Client: The target is a FeoA-like domain protein, from a family associated with ferrous iron transport. The antibody site spans helices, strands and adjoining loops.

Target: MDLTSLQKGQQAKVKGIKEGCPYEIKQRLLDLGFVHGAAIRIQNISPLGDPIAYEIHRTLICLRKEDALYVGIEIKEGNKDDK

Starting antibody Fv: VH: EVQLVESGGGLVQPGGSLRLSCAASGFTFEYFPMNWVRQAPGKGLEWVGEIRNKALSSTTHYAESVKGRFTISRDDSKNSLYLQMNSLKTEDTAVYYCARIVPGFRHIIVIRQENIPWGQGTTVTVSS VL: DIVMTQTPLSLSVTPGQPASISCKSSQSLLASNGYAFVNWVLQKPGQSPQRLIYELPNRVSGVPDRFSGSGSGTDFTLKISRVEAEDVGVYYCMQVYGPPTFGQGTKLEIK

This is the structural model for those sequences.
Amino acid sequence: MDLTSLQKGQQAKVKGIKEGCPYEIKQRLLDLGFVHGAAIRIQNISPLGDPIAYEIHRTLICLRKEDALYVGIEIKEGNKDDK
Amino acid sequence: EVQLVESGGGLVQPGGSLRLSCAASGFTFEYFPMNWVRQAPGKGLEWVGEIRNKALSSTTHYAESVKGRFTISRDDSKNSLYLQMNSLKTEDTAVYYCARIVPGFRHIIVIRQENIPWGQGTTVTVSS
Amino acid sequence: DIVMTQTPLSLSVTPGQPASISCKSSQSLLASNGYAFVNWVLQKPGQSPQRLIYELPNRVSGVPDRFSGSGSGTDFTLKISRVEAEDVGVYYCMQVYGPPTFGQGTKLEIK
């Protein structure tokens, strides 16, 4: 399962960067904390549905679908923001 | 509160060694690259080196002026960054700052980022 | 290495007047959609550096809107629409595309 499967309102954890990700893209994502166990959610979806703004580590990052495909995730069932 | 605090500066003779520390708090230190930047008296800012996060094997890179003499390390369990300085020269006299600087790449854009203030610095004086 | 060249190196401004600082890079720092991998940093007298602009043109939260960054490819500008006494200090441009490098600094003074 990859990041493109995430829907607004869901929370997920990053599993890692998938094989085949271009080297420079992988390094940038890792520098931004796209590492195993990191919590990620959708903040905004552009009017055209791409790119999507994701929040990770209190940082808002715009990713295109072509890059988001390389981010492995696990969707947290029944998870909601803490109140 | 979000904070970086440097320590360990002092007076040292040429050829000596010194170890600087930077204590981080209030942000997710372990997930980001960290940097040392220095400023010689009356001069501009000069990048010293970086250390990447654990996912990038804590790989380090250094400015040519310090390569082979300085070593950057980190202890994520203590939210701490270190600079081991060996074979010190008078040219290394500076205020040393730690900072979170994240490298950019063409189409992956950070459109909002938590501000991590630079620390207050720690002064290293290398003189006879 | 990416060289950052600032002009002017010194600037003396009457309060209330605009100021403009230029920074030129030795290679393109253009990111997607008009963003650039350039930061602007201010060091006030006796203080640590503080970031004003990141991944140009993004302004750091709390930085007054009289500060703005712009630029294209290799040419970048920091503008202050109305200089105030608290704006004195040394301004640095910094690139973050590769290993960070800084311009020489521009000292802003009030006359």

Consultant: Every structure and binding change here comes from a computer model's predictions, not from measurement. Numbering runs sequentially along each chain, and all edits are in the heavy chain.

Client: What does P33Y/R52Q do to the starting design?

Consultant: It is predicted to be very harmful. Originally, heavy-chain R52 forms a salt bridge with target D31, which heavy-chain P33 grazes. Afterwards, the model cannot place the antibody reliably. Lost charge pairing or added bulk could be responsible.

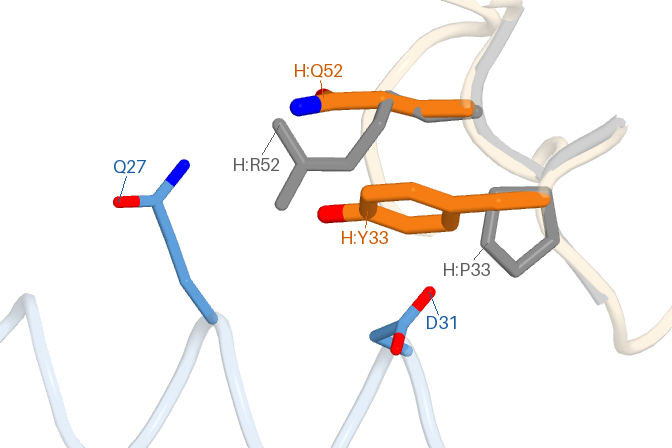
Heavy-chain P33Y/R52Q beside target Q27 and D31, with old side chains gray, new ones orange and target residues blue. Dashes in these pictures mark polar contacts in a single prediction; the text follows the consensus of the predictions, so the two can differ.

Client: What about F105P?

Consultant: That design is far less likely to bind, by the model. Heavy-chain F105 rests against target E24, I25 and R28, whereas the proline version has no dependable pose. Proline's constrained backbone may distort the CDR-H3 loop.

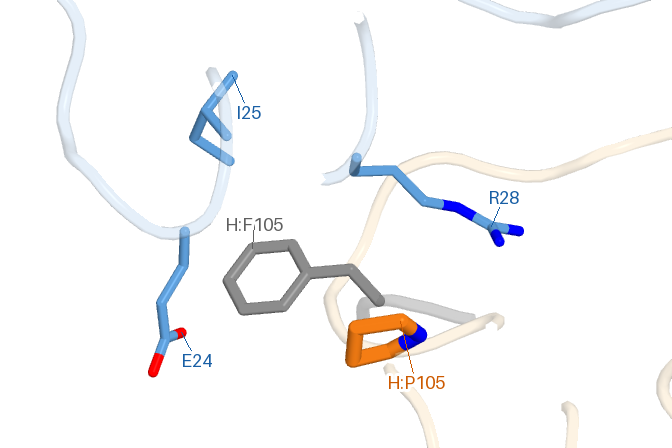
Heavy-chain F105P with target E24, I25 and R28.

Client: And H107R?

Consultant: It is predicted to be helpful, and this design becomes the current lead. Histidine contacts target R64 and hydrogen-bonds to D67. Arginine instead lies against target I25 and forms salt bridges with both E66 and D67. Its reach and positive charge seem to suit this acidic pair, outweighing some packing lost at target D31.

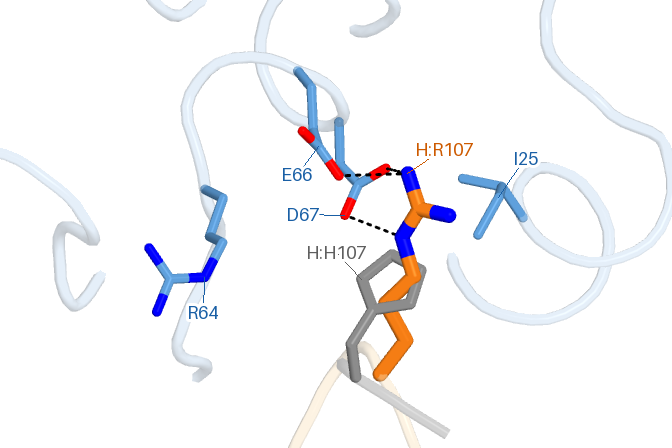
Heavy-chain H107R with target I25, R64, E66 and D67.

Client: How does E114R fare on top of that?

Consultant: It is predicted to be harmful. The backbone hydrogen bond and packing with target R58 survive, but the salt bridge gives way to two neighboring positive charges, a likely penalty. Heavy-chain V110 also loses contact with target T59.

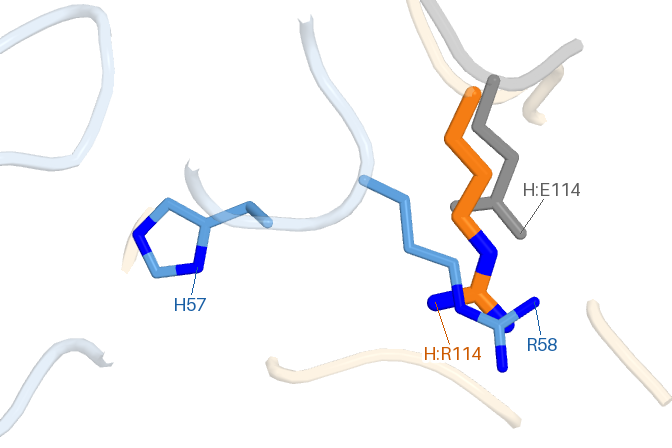
Heavy-chain E114R with target H57 and R58.

Client: What happens with F105G/I109R?

Consultant: By the model, binding is less likely than for the current lead. Glycine gives up the phenylalanine's packing and only brushes target R28. Heavy-chain position 109 keeps its backbone hydrogen bond to target C62 with either residue. That suggests the glycine is responsible, though the edits are not separated.

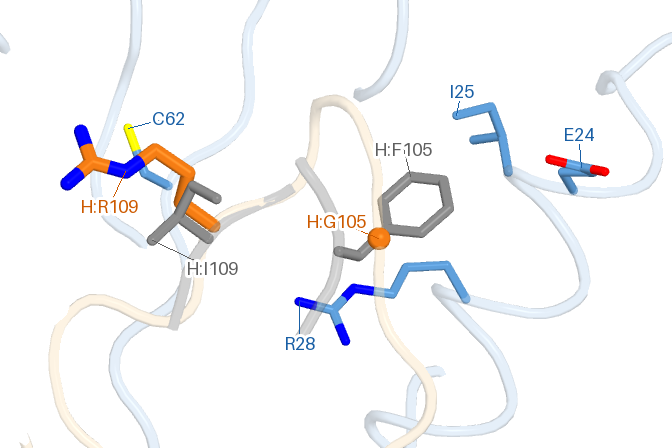
Heavy-chain F105G/I109R with target E24, I25, R28 and C62.

Client: And T28I/I108L?

Consultant: The pair is predicted to be very harmful. Heavy-chain I108 nestles among target I25, R28, L29, L63 and D67, with a backbone hydrogen bond to R28. Leucine loses all of this and merely skims target C62. Heavy-chain position 28 also loses a faint contact with target H57. Isoleucine's branching may matter for the fit, but either edit could contribute.

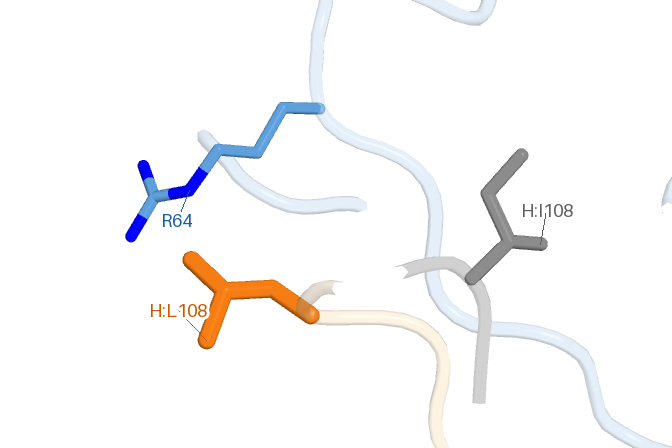
Heavy-chain I108L near target R64, with the old binder laid onto the new pose.

Client: What about G26W/G104W?

Consultant: The model makes this design much less likely to bind. Heavy-chain G26 grazes target R58, while its replacement finds no stable contact. Heavy-chain W104 packs against target R28, which glycine hardly reaches, but heavy-chain I108 loses its hydrogen bond to that residue. The bulk may displace the loop.

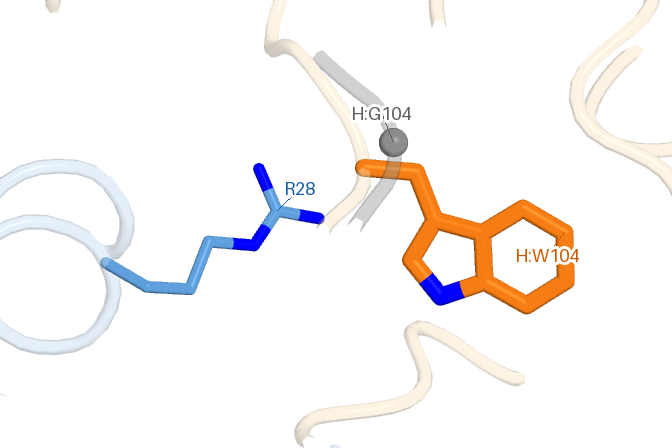
Heavy-chain G104W with target R28.

Client: How does A55V/E114M compare?

Consultant: It is predicted to be very harmful. Valine keeps alanine's contact with target L30 and adds V35. Methionine still touches target R58, but without the glutamate's salt bridge or backbone hydrogen bond. The added hydrophobic contact apparently cannot make up for those polar losses.

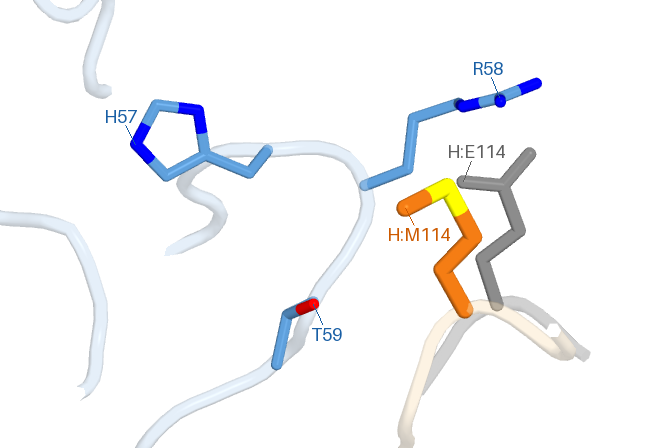
Heavy-chain E114M with target H57, R58 and T59.

Client: And F105I/E114T?

Consultant: Binding becomes far less likely, by the model. Isoleucine touches the same target residues as phenylalanine, but threonine scarcely reaches target R58, losing the salt bridge and backbone hydrogen bond. The contacts point toward E114T, without isolating it.

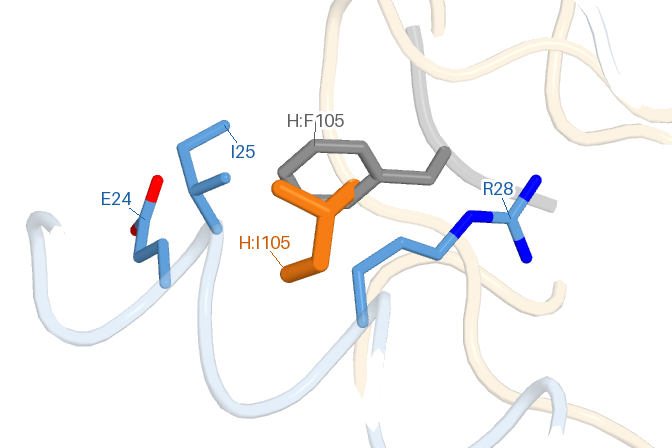
Heavy-chain F105I with target E24, I25 and R28.

Client: What does L56N/I109R do?

Consultant: It is predicted to be helpful, so both edits join H107R in the current lead. In CDR-H2, leucine simply packs against target Q27, L30 and D31. Asparagine keeps the L30 contact and hydrogen-bonds to D31 and the backbone of Q27, plausibly a better match for this partly polar helix. Heavy-chain R109 retains the backbone bond to target C62, and its share of the gain is unknown.

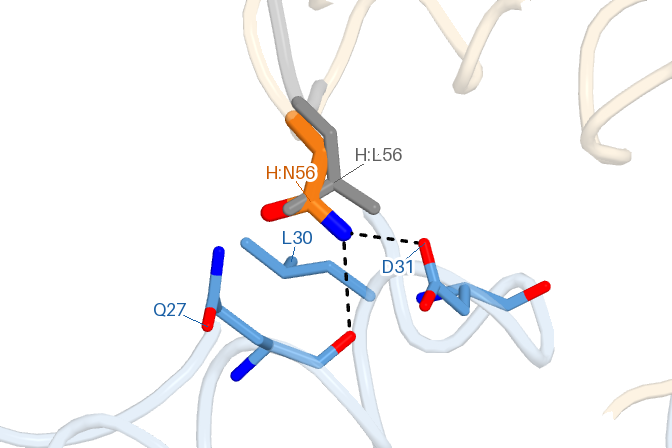
Heavy-chain L56N with target Q27, L30 and D31.

Client: What about N56H/F105V/R112Y?

Consultant: Together they are predicted to be very harmful. Histidine touches target Q27 and L30 but lacks asparagine's hydrogen bonds. Valine loses phenylalanine's contact with target I25. Tyrosine keeps the backbone bond to target L60, while its packing shifts from L60 to R58. Any of these changes could matter.

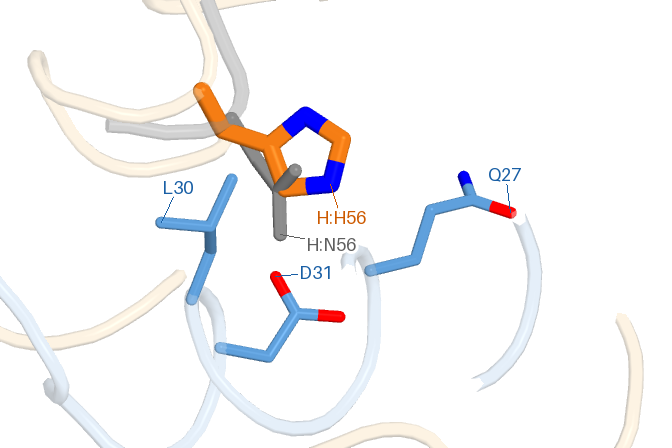
Heavy-chain N56H with target Q27, L30 and D31.

Client: And N53Y/G104R/E114M?

Consultant: This design is much less likely to bind, by the model. Tyrosine trades a hydrogen bond to the backbone of target L30 for packing on V35, and nearby heavy-chain N56 loses its hydrogen bonds too. Arginine, like glycine, hardly meets target R28. Methionine gains backbone hydrogen bonds but forfeits the salt bridge to target R58. The cost may lie in both loops.

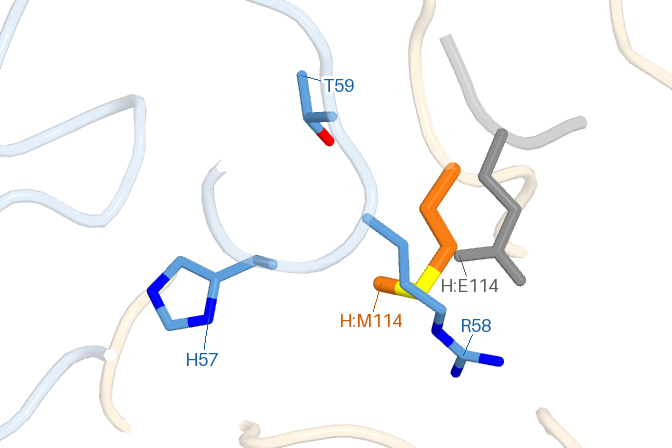
Heavy-chain E114M with target H57, R58 and T59.

Client: How does T28P/F105E/E114R fare?

Consultant: It is predicted to be helpful, and all three edits enter the current lead. Proline lightly touches target H57, where threonine has no steady contact. Glutamate drops the packing on target E24 and I25 but stays against R28, whose positive charge may suit it. Heavy-chain R52 gains a hydrogen bond to target Q27. Yet E114R, predicted to be harmful alone in an earlier lead, again replaces the salt bridge to target R58 with like charges. The contacts do not adequately explain this gain.

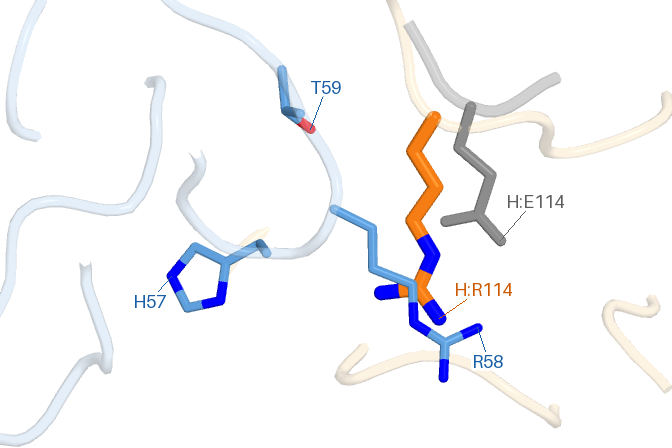
Heavy-chain E114R with target H57, R58 and T59.

Client: What happens with N53S/R107H?

Consultant: By the model, it is far less likely to bind. Histidine keeps contact with target I25 but loses the salt bridges to E66 and D67. Serine hydrogen-bonds to target D31 instead of L30, and hydrogen bonds elsewhere to target Q27 and R28 disappear. This fits the earlier preference for arginine, though serine may contribute.

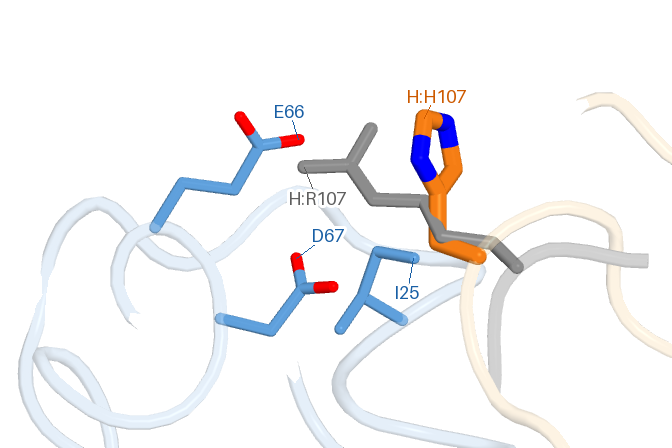
Heavy-chain R107H with target I25, E66 and D67.

Client: And R52K/R100H/Q113V?

Consultant: That set is predicted to be harmful. Lysine preserves the salt bridge to target D31 but not the hydrogen bond to Q27, perhaps because arginine's broader tip can serve both. Heavy-chain positions 100 and 113 lose only marginal contacts. A new salt bridge from heavy-chain R112 to target E55 apparently does not compensate.

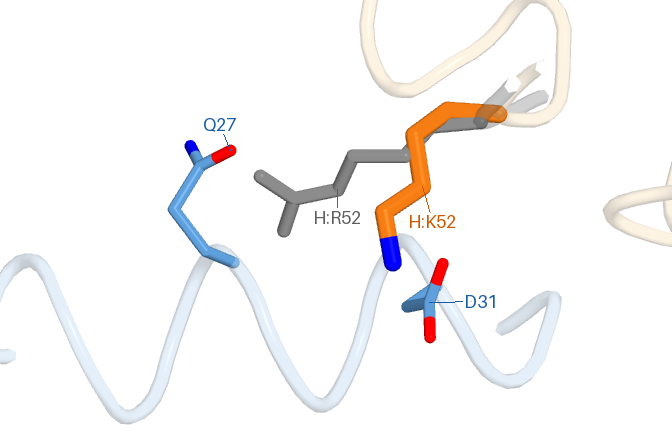
Heavy-chain R52K with target Q27 and D31.

Client: Which design is best overall?

Consultant: The one with heavy-chain T28P/L56N/F105E/H107R/I109R/E114R and an unchanged light-chain sequence. By the model, it is far more likely to bind than the start, and its interface is confidently predicted.

Final design: VH: EVQLVESGGGLVQPGGSLRLSCAASGFPFEYFPMNWVRQAPGKGLEWVGEIRNKANSSTTHYAESVKGRFTISRDDSKNSLYLQMNSLKTEDTAVYYCARIVPGERRIRVIRQRNIPWGQGTTVTVSS VL: DIVMTQTPLSLSVTPGQPASISCKSSQSLLASNGYAFVNWVLQKPGQSPQRLIYELPNRVSGVPDRFSGSGSGTDFTLKISRVEAEDVGVYYCMQVYGPPTFGQGTKLEIK

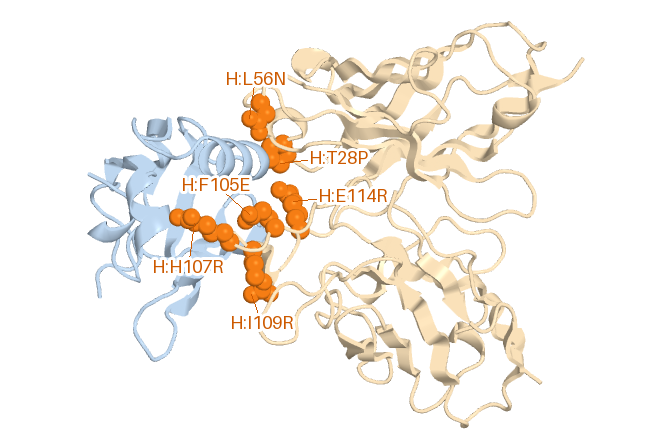
The final complex, with the target pale blue, the binder pale orange and side chains that differ from the start as orange spheres.

Client: So what does this target want from a binder?

Consultant: The predictions most clearly favor arginine at heavy-chain 107, facing target E66 and D67. They also favor isoleucine at heavy-chain 108, against target I25, L29 and L63. Heavy-chain 109, 111 and 112 pair through their backbones with the target strand carrying L60 and C62. Along the helix bearing target Q27, L30 and D31, polar partners are preferred: heavy-chain R52, N53 and N56. Apart from position 107, these side-chain preferences rest on combined edits.

Other positions depend on context. Heavy-chain 105 need not be aromatic, and glutamate at 114 beats arginine in a direct comparison, although the best design carries arginine. The predictions discourage proline at heavy-chain 105 and, less certainly, glycine there, bulk at 104, methionine or threonine at 114, and giving up the salt bridge to target D31.